# Nanobody replacements at a helix end of CutA

An isoleucine near the end of a helix, just before the chain turns into a loop, marks this site on the cyanobacterial divalent-cation tolerance protein CutA. The binder is a 116-residue nanobody. All structures and effects on binding described here come from computation, and none has been measured.

Target sequence: MTNFGVVYVTASSQAEAEMIADALVRDGLAACVSLFPIQSVYIWQQEICRESEWQLLVKTRQEQYPAIEAKVKILHSYTTPEIIFLPIVTGCPTYLEWMHTQTASSQP

Starting nanobody: QVQLVESGGGLVQPGGRLRLSCAASGFSFDFKVVQWYRQSPGTERELVAAISLEDGVADYGDSVKGRFTISRDNAKTTVYLEMNSLKPEDTATYYCSAKDDYDRYWGRGTQVTVSS

Backbone model:
Amino acid sequence: MTNFGVVYVTASSQAEAEMIADALVRDGLAACVSLFPIQSVYIWQQEICRESEWQLLVKTRQEQYPAIEAKVKILHSYTTPEIIFLPIVTGCPTYLEWMHTQTASSQP
Amino acid sequence: QVQLVESGGGLVQPGGRLRLSCAASGFSFDFKVVQWYRQSPGTERELVAAISLEDGVADYGDSVKGRFTISRDNAKTTVYLEMNSLKPEDTATYYCSAKDDYDRYWGRGTQVTVSS
């Protein structure tokens, strides 16, 4: 069991996804954010919606999750954005060490 | 009915400054987040700045960081965007948006034009 994980965030556009990703990496809240286009199907206001969206995979430590949620909420165009944490059970040790280094606060 | 009204736009020379205001009328200010967006014709709407009305934490788009400041008044009825060191590429219609837990509202926009 590691203290690392991936935060799933869905954005409405590539521009929004990139802006959120940049902010999270710049603030040291994420080691890496992977971005890719997705198709989403859901019910909103009693209608079936099909939308082109962007998925963010935010690679980080569990202790950063509250700050990531707060940052995403102020930047996101959605009122109720997808923000969920999936824990990493295990991973390559050198990669996990890199994730720690990239998300350690107060490092110059 | 909630209405957001932007004001303070106009024509300004490069290097100048403007202050935009966003005021809510109608129902209460249960809003949690206020955002400023901008859009030029033929482009996608771009987030410029955002502020949490709960704790005052703010963030900015890369193209305006260090030049623009979002703030709120003490009564939390008006949100401001102070724009300094304006550039021609800041020319756009600026929209205020406010969110509560369930709904999101938009203003009609105010035009900012930066040209010599």

Numbering runs sequentially along each chain, without an antibody scheme. The isoleucine is the target's I74, and the loop runs from H76 to T80. Every replacement is in the nanobody. Each design is built from and compared with the working design, the best so far, which at first is the starting nanobody.

## Design 1

Q: In CDR1, Q35 hydrogen-bonds to the backbone of the target's I74 and H76. S52 in CDR2 grazes I74, while CDR3's D101 and D103 brush the target loop. What do Q35Y, S52T, D101E and D103I do together?

A: They bring a large predicted loss, with no reliable binding arrangement. Tyrosine may be unable to reproduce glutamine's backbone bonds, but any of the replacements could be responsible.

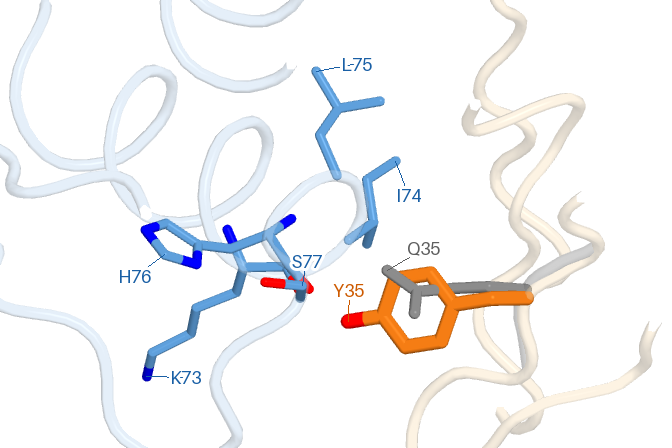
Q35Y overlaid on the earlier design's pose near target residues K73 to S77, with the old side chain gray, the new one orange and the target's residues blue. The close-ups each come from a single predicted structure, whose polar contacts are dashed; the text follows the consensus of the predictions, so the two can differ.

## Design 2

Q: CDR3's D100 makes only glancing contact with the target's T79. What follows from D100N, which removes its charge?

A: Predicted affinity is higher, and this becomes the working design. N100 is just as marginal a contact, but its neighbor D101 gains a salt bridge to the target's K73. Removing one of several nearby negative charges may let CDR3 settle where that pair can form.

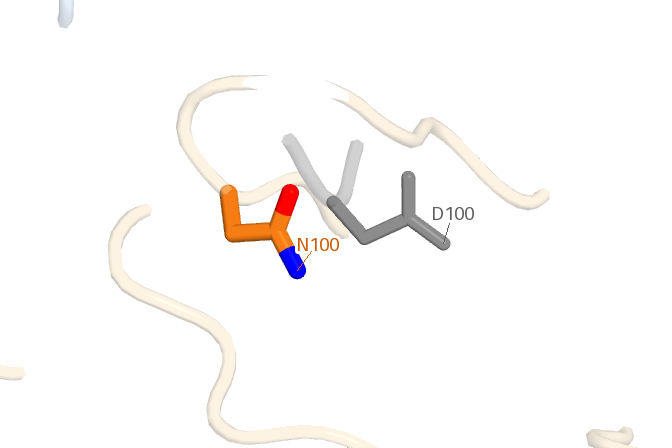
D100N, with no target residue close enough to be drawn.

## Design 3

Q: Q35 bonds to the target backbone, and CDR2's A50 rests against I74. V57 in CDR2 and Y102 in CDR3 skim I74 and T79, respectively. How does the combination of Q35W, A50R, V57L and Y102S fare?

A: It is a much poorer predicted binder and has no dependable placement on CutA. Tryptophan and arginine plausibly crowd the helix end, though their effects cannot be separated from the others.

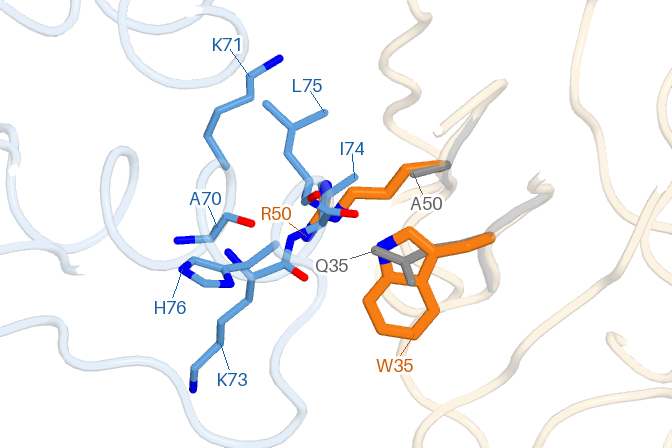
Q35W and A50R overlaid on the earlier design's pose, near target residues A70, K71 and K73 to H76.

## Design 4

Q: In the working design, the small S52 sits against the target's I74. What is the effect of S52H?

A: It is expected to hurt. Histidine still contacts I74, but the salt bridge from the nanobody's D101 to K73 disappears. The larger ring may shift the nanobody enough to separate that pair.

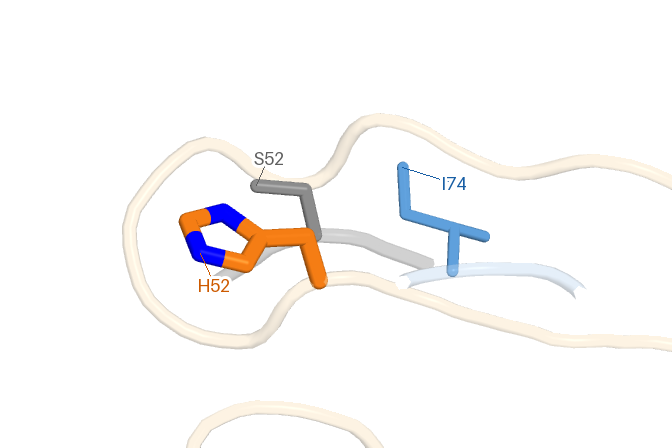
S52H beside the target's I74.

## Design 5

Q: S52L gives the same neighbor of the target's I74 a hydrophobic side chain. How does it compare with serine?

A: This design is predicted to bind far worse, and its position on the target becomes uncertain. Leucine suits isoleucine chemically, so this result and the histidine one suggest that space at position 52 is limited.

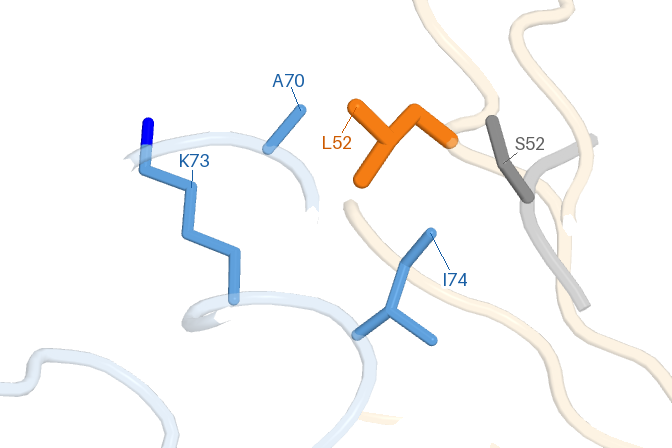
S52L near the target's A70, K73 and I74.

## Design 6

Q: V33 in CDR1 makes a hydrophobic contact with the target's I74. What happens with V33P?

A: The result is a large predicted loss, with no credible model of the complex. Proline is close to valine in size, but it lacks a backbone NH and restricts the chain's geometry, so it may distort the segment carrying both position 33 and Q35.

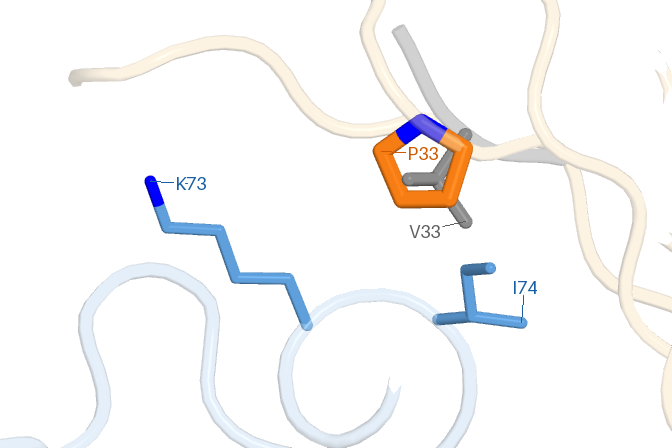
V33P overlaid on the earlier design's pose, near the target's K73 and I74.

## Design 7

Q: V33 and A50 both lie against the target's I74, while CDR2's A58 brushes K71 and Y102 brushes T79. What comes of V33W, A50S, A58L and Y102W?

A: Predicted affinity is far lower, and no trustworthy pose emerges. Added bulk at 33 and polarity at 50 could both disturb the fit around I74, but neither is tested separately here.

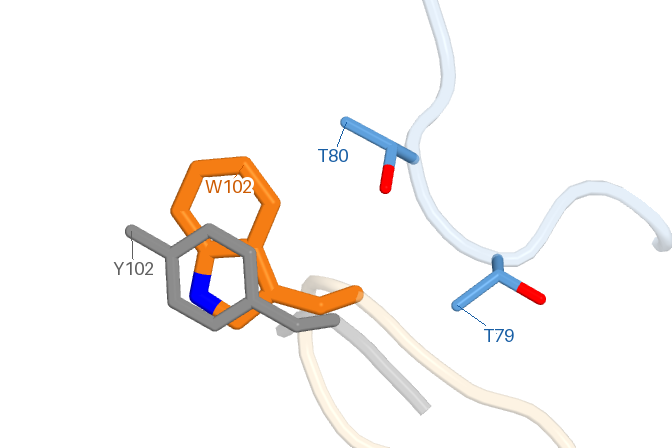
Y102W overlaid on the earlier design's pose, near the target's T79 and T80.

## Design 8

Q: D101 forms a salt bridge with the target's K73 and a hydrogen bond with T80 that involves backbone. What does D101S do?

A: The design is a poorer predicted binder. Serine keeps the T80 bond but has no charge to pair with K73. The nanobody's D59 gains contact with K71, and its K99 with T79, yet these apparently do not make up for the salt bridge.

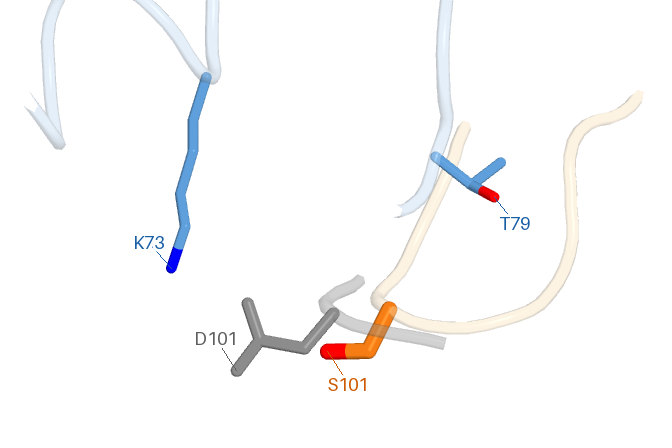
D101S near the target's K73 and T79.

## Design 9

Q: V33 and A50 contact the target's I74, and D103 grazes T79. CDR2's D59 pairs with K71 and leans on L75, while lying near the like-charged D27. How do V33L, A50L, D59G and D103N fare?

A: Together they are expected to hurt greatly, and the nanobody no longer docks convincingly. Glycine removes the D27 repulsion but gives up the K71 salt bridge, and the leucines may crowd I74. The cause remains unresolved.

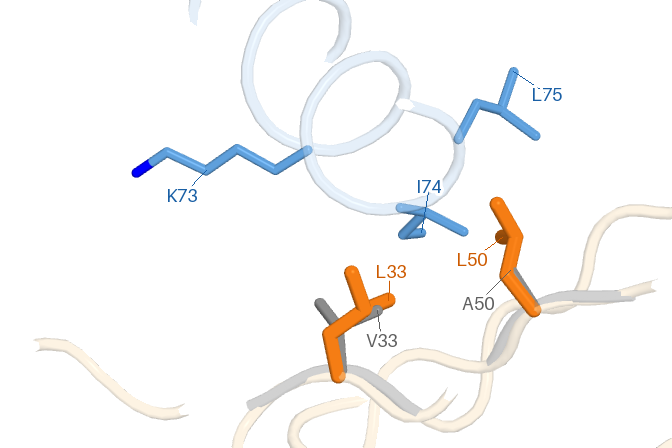
V33L and A50L overlaid on the earlier design's pose, near the target's K73, I74 and L75.

## Design 10

Q: V57 only skims the target's I74, and N100, Y102 and D103 only skim T79. What results from V57P, N100K, Y102F and D103S?

A: Predicted binding is much worse, with no reliable pose. The slight original contacts do not explain this. Proline might reshape CDR2, or lysine might be unfavorable near the target's K73.

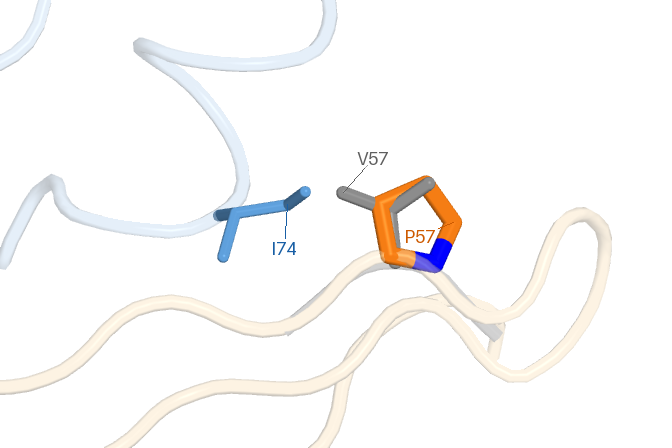
V57P overlaid on the earlier design's pose, near the target's I74.

## Design 11

Q: R104 in CDR3 hydrogen-bonds to the backbone of the target's H76 and S77 and lies along S77 and T79. What is the outcome of R104A?

A: It gives a predicted loss. Alanine retains only a faint contact with T79, and the D101 salt bridge to K73 also goes, although K99 gains contact with T79. A long hydrogen-bond donor here probably helps hold CDR3 against the target loop.

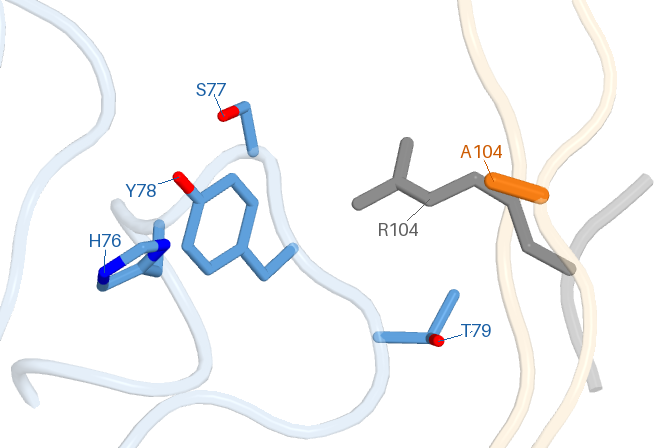
R104A near the target's H76, S77, Y78 and T79.

## Design 12

Q: V57 makes little contact with the target's I74. What does V57M do on its own?

A: It is predicted to bind better and becomes the working design, retaining N100. Methionine lies against the target's A70, K71 and I74. Its flexible, unbranched side chain seems to reach nonpolar helix surface that valine is too short to cover.

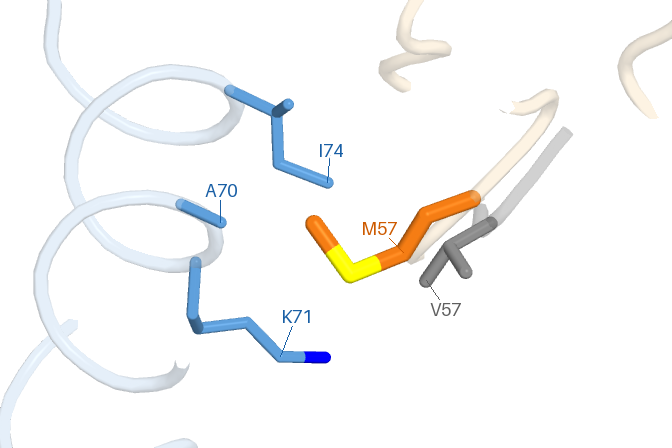
V57M near the target's A70, K71 and I74.

## Design 13

Q: K99 in CDR3 hydrogen-bonds to the backbone of the target's K73, H76 and Y78. How does K99Q fare?

A: Predicted affinity is lower. Glutamine loses those bonds and merely brushes K73, Y78 and T79. Lysine's reach and positive tip probably suit the carbonyl oxygens exposed at the helix end better than a shorter, neutral amide does.

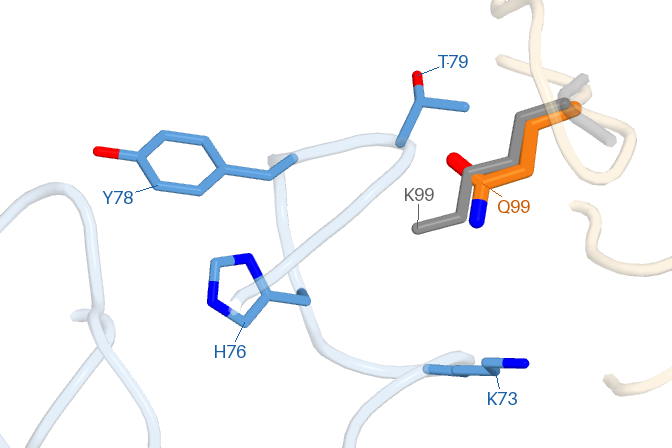
K99Q near the target's K73, H76, Y78 and T79.

## Design 14

Q: V33 still rests on the target's I74. What happens when V33F puts an aromatic ring there?

A: The replacement is expected to hurt. Phenylalanine contacts K73 as well as I74, but the nanobody's R104 loses its bond to the H76 backbone. The ring may nudge the partners out of alignment, so wider contact need not mean a better fit.

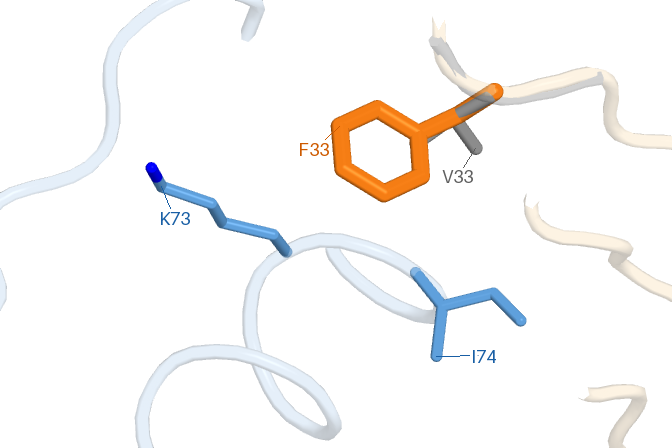
V33F near the target's K73 and I74.

## Design 15

Q: CDR1's V34 has no consistent target contact, A58 grazes I74, and D103 grazes T79. R104 bonds to the H76 and S77 backbone and lies against S77. What do V34A, A58D, D103V and R104K do together?

A: They yield a predicted gain, and all are carried into the working design. K104 keeps the bond and contact with S77 but not the H76 bond. A34 makes no lasting contact, D58 lightly touches K71 and I74, and V103 still grazes T79. These contacts do not explain the gain, and no single replacement can be credited.

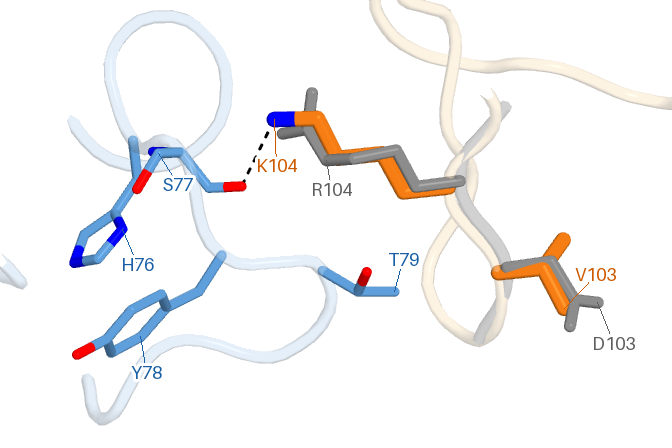
R104K and D103V near the target's H76, S77, Y78 and T79.

## Design 16

Q: Y102 has only a fleeting contact with the target's T79. What follows when Y102G removes its side chain?

A: The design is predicted to bind worse. Glycine grazes T79 too, so the contacts offer no explanation. Its flexibility may loosen the CDR3 loop that presents K99, D101 and K104.

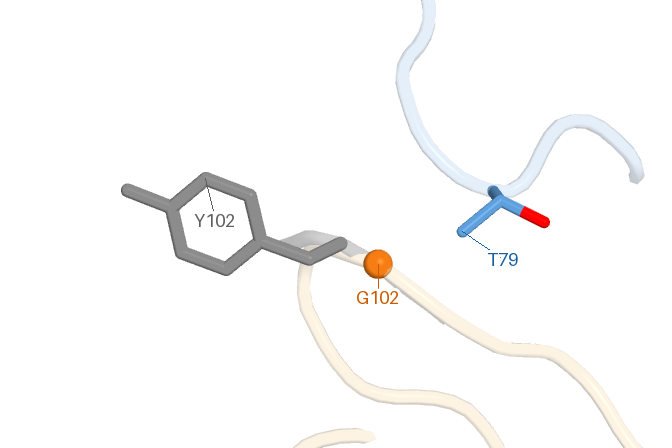
Y102G near the target's T79.

## Design 17

Q: S28 in CDR1 makes no consistent contact with CutA. What is the effect of S28T?

A: Predicted affinity is essentially unchanged, and the working design keeps serine. Threonine also makes no lasting contact, as might be expected of a conservative replacement away from the interface.

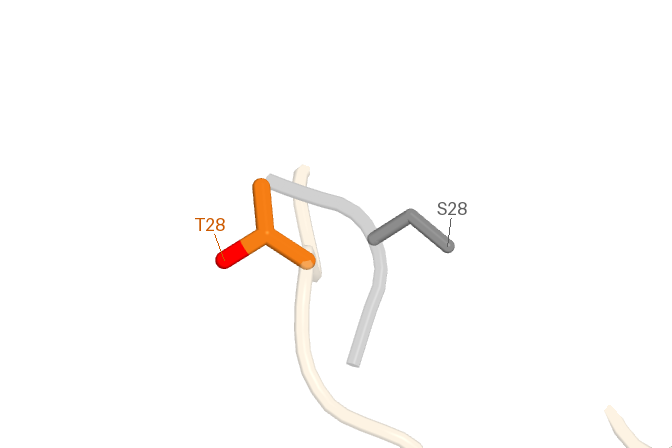
S28T, with no target residue close enough to be drawn.

## What the predictions favor

Design 15 is the best overall, carrying V34A, V57M, A58D, D100N, D103V and R104K. It is a far better predicted binder than the starting nanobody, and its interface is modelled with confidence.

Final nanobody: QVQLVESGGGLVQPGGRLRLSCAASGFSFDFKVAQWYRQSPGTERELVAAISLEDGMDDYGDSVKGRFTISRDNAKTTVYLEMNSLKPEDTATYYCSAKNDYVKYWGRGTQVTVSS

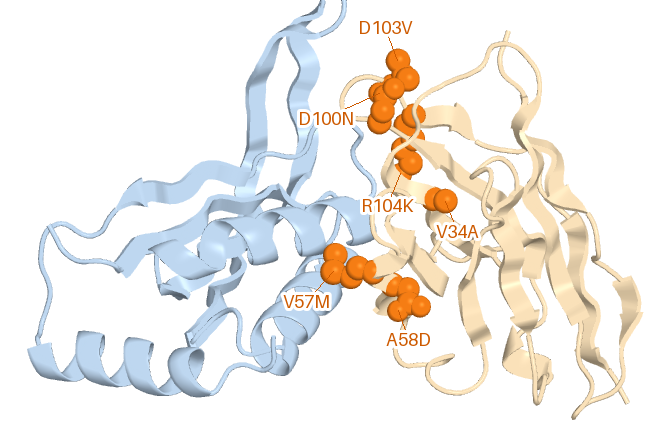
The final complex, with the target pale blue, the binder pale orange and side chains that differ from the start shown as orange spheres.

Around the target's I74, the predictions favor compact nanobody side chains: V33, A50 and S52. The longer, flexible M57 extends coverage to A70 and K71, while framework L47 covers the target's M19 and L75.

At the helix end and loop, they favor hydrogen-bond donors that reach the target backbone. K99 bonds to K73, H76 and Y78, and lysine or arginine at 104 bonds to S77. Q35 bonds to I74 and H76, though it is never replaced alone.

Acidic nanobody residues meet the target's positive charges, with D101 pairing with K73, and D59 with K71 and R26. Next to D101, neutral asparagine is preferred to aspartate at 100.

The predictions argue against extra bulk at 33 or 52, proline at 33, glycine at 102, and shortening K99, D101 or the basic residue at 104 to a neutral side chain.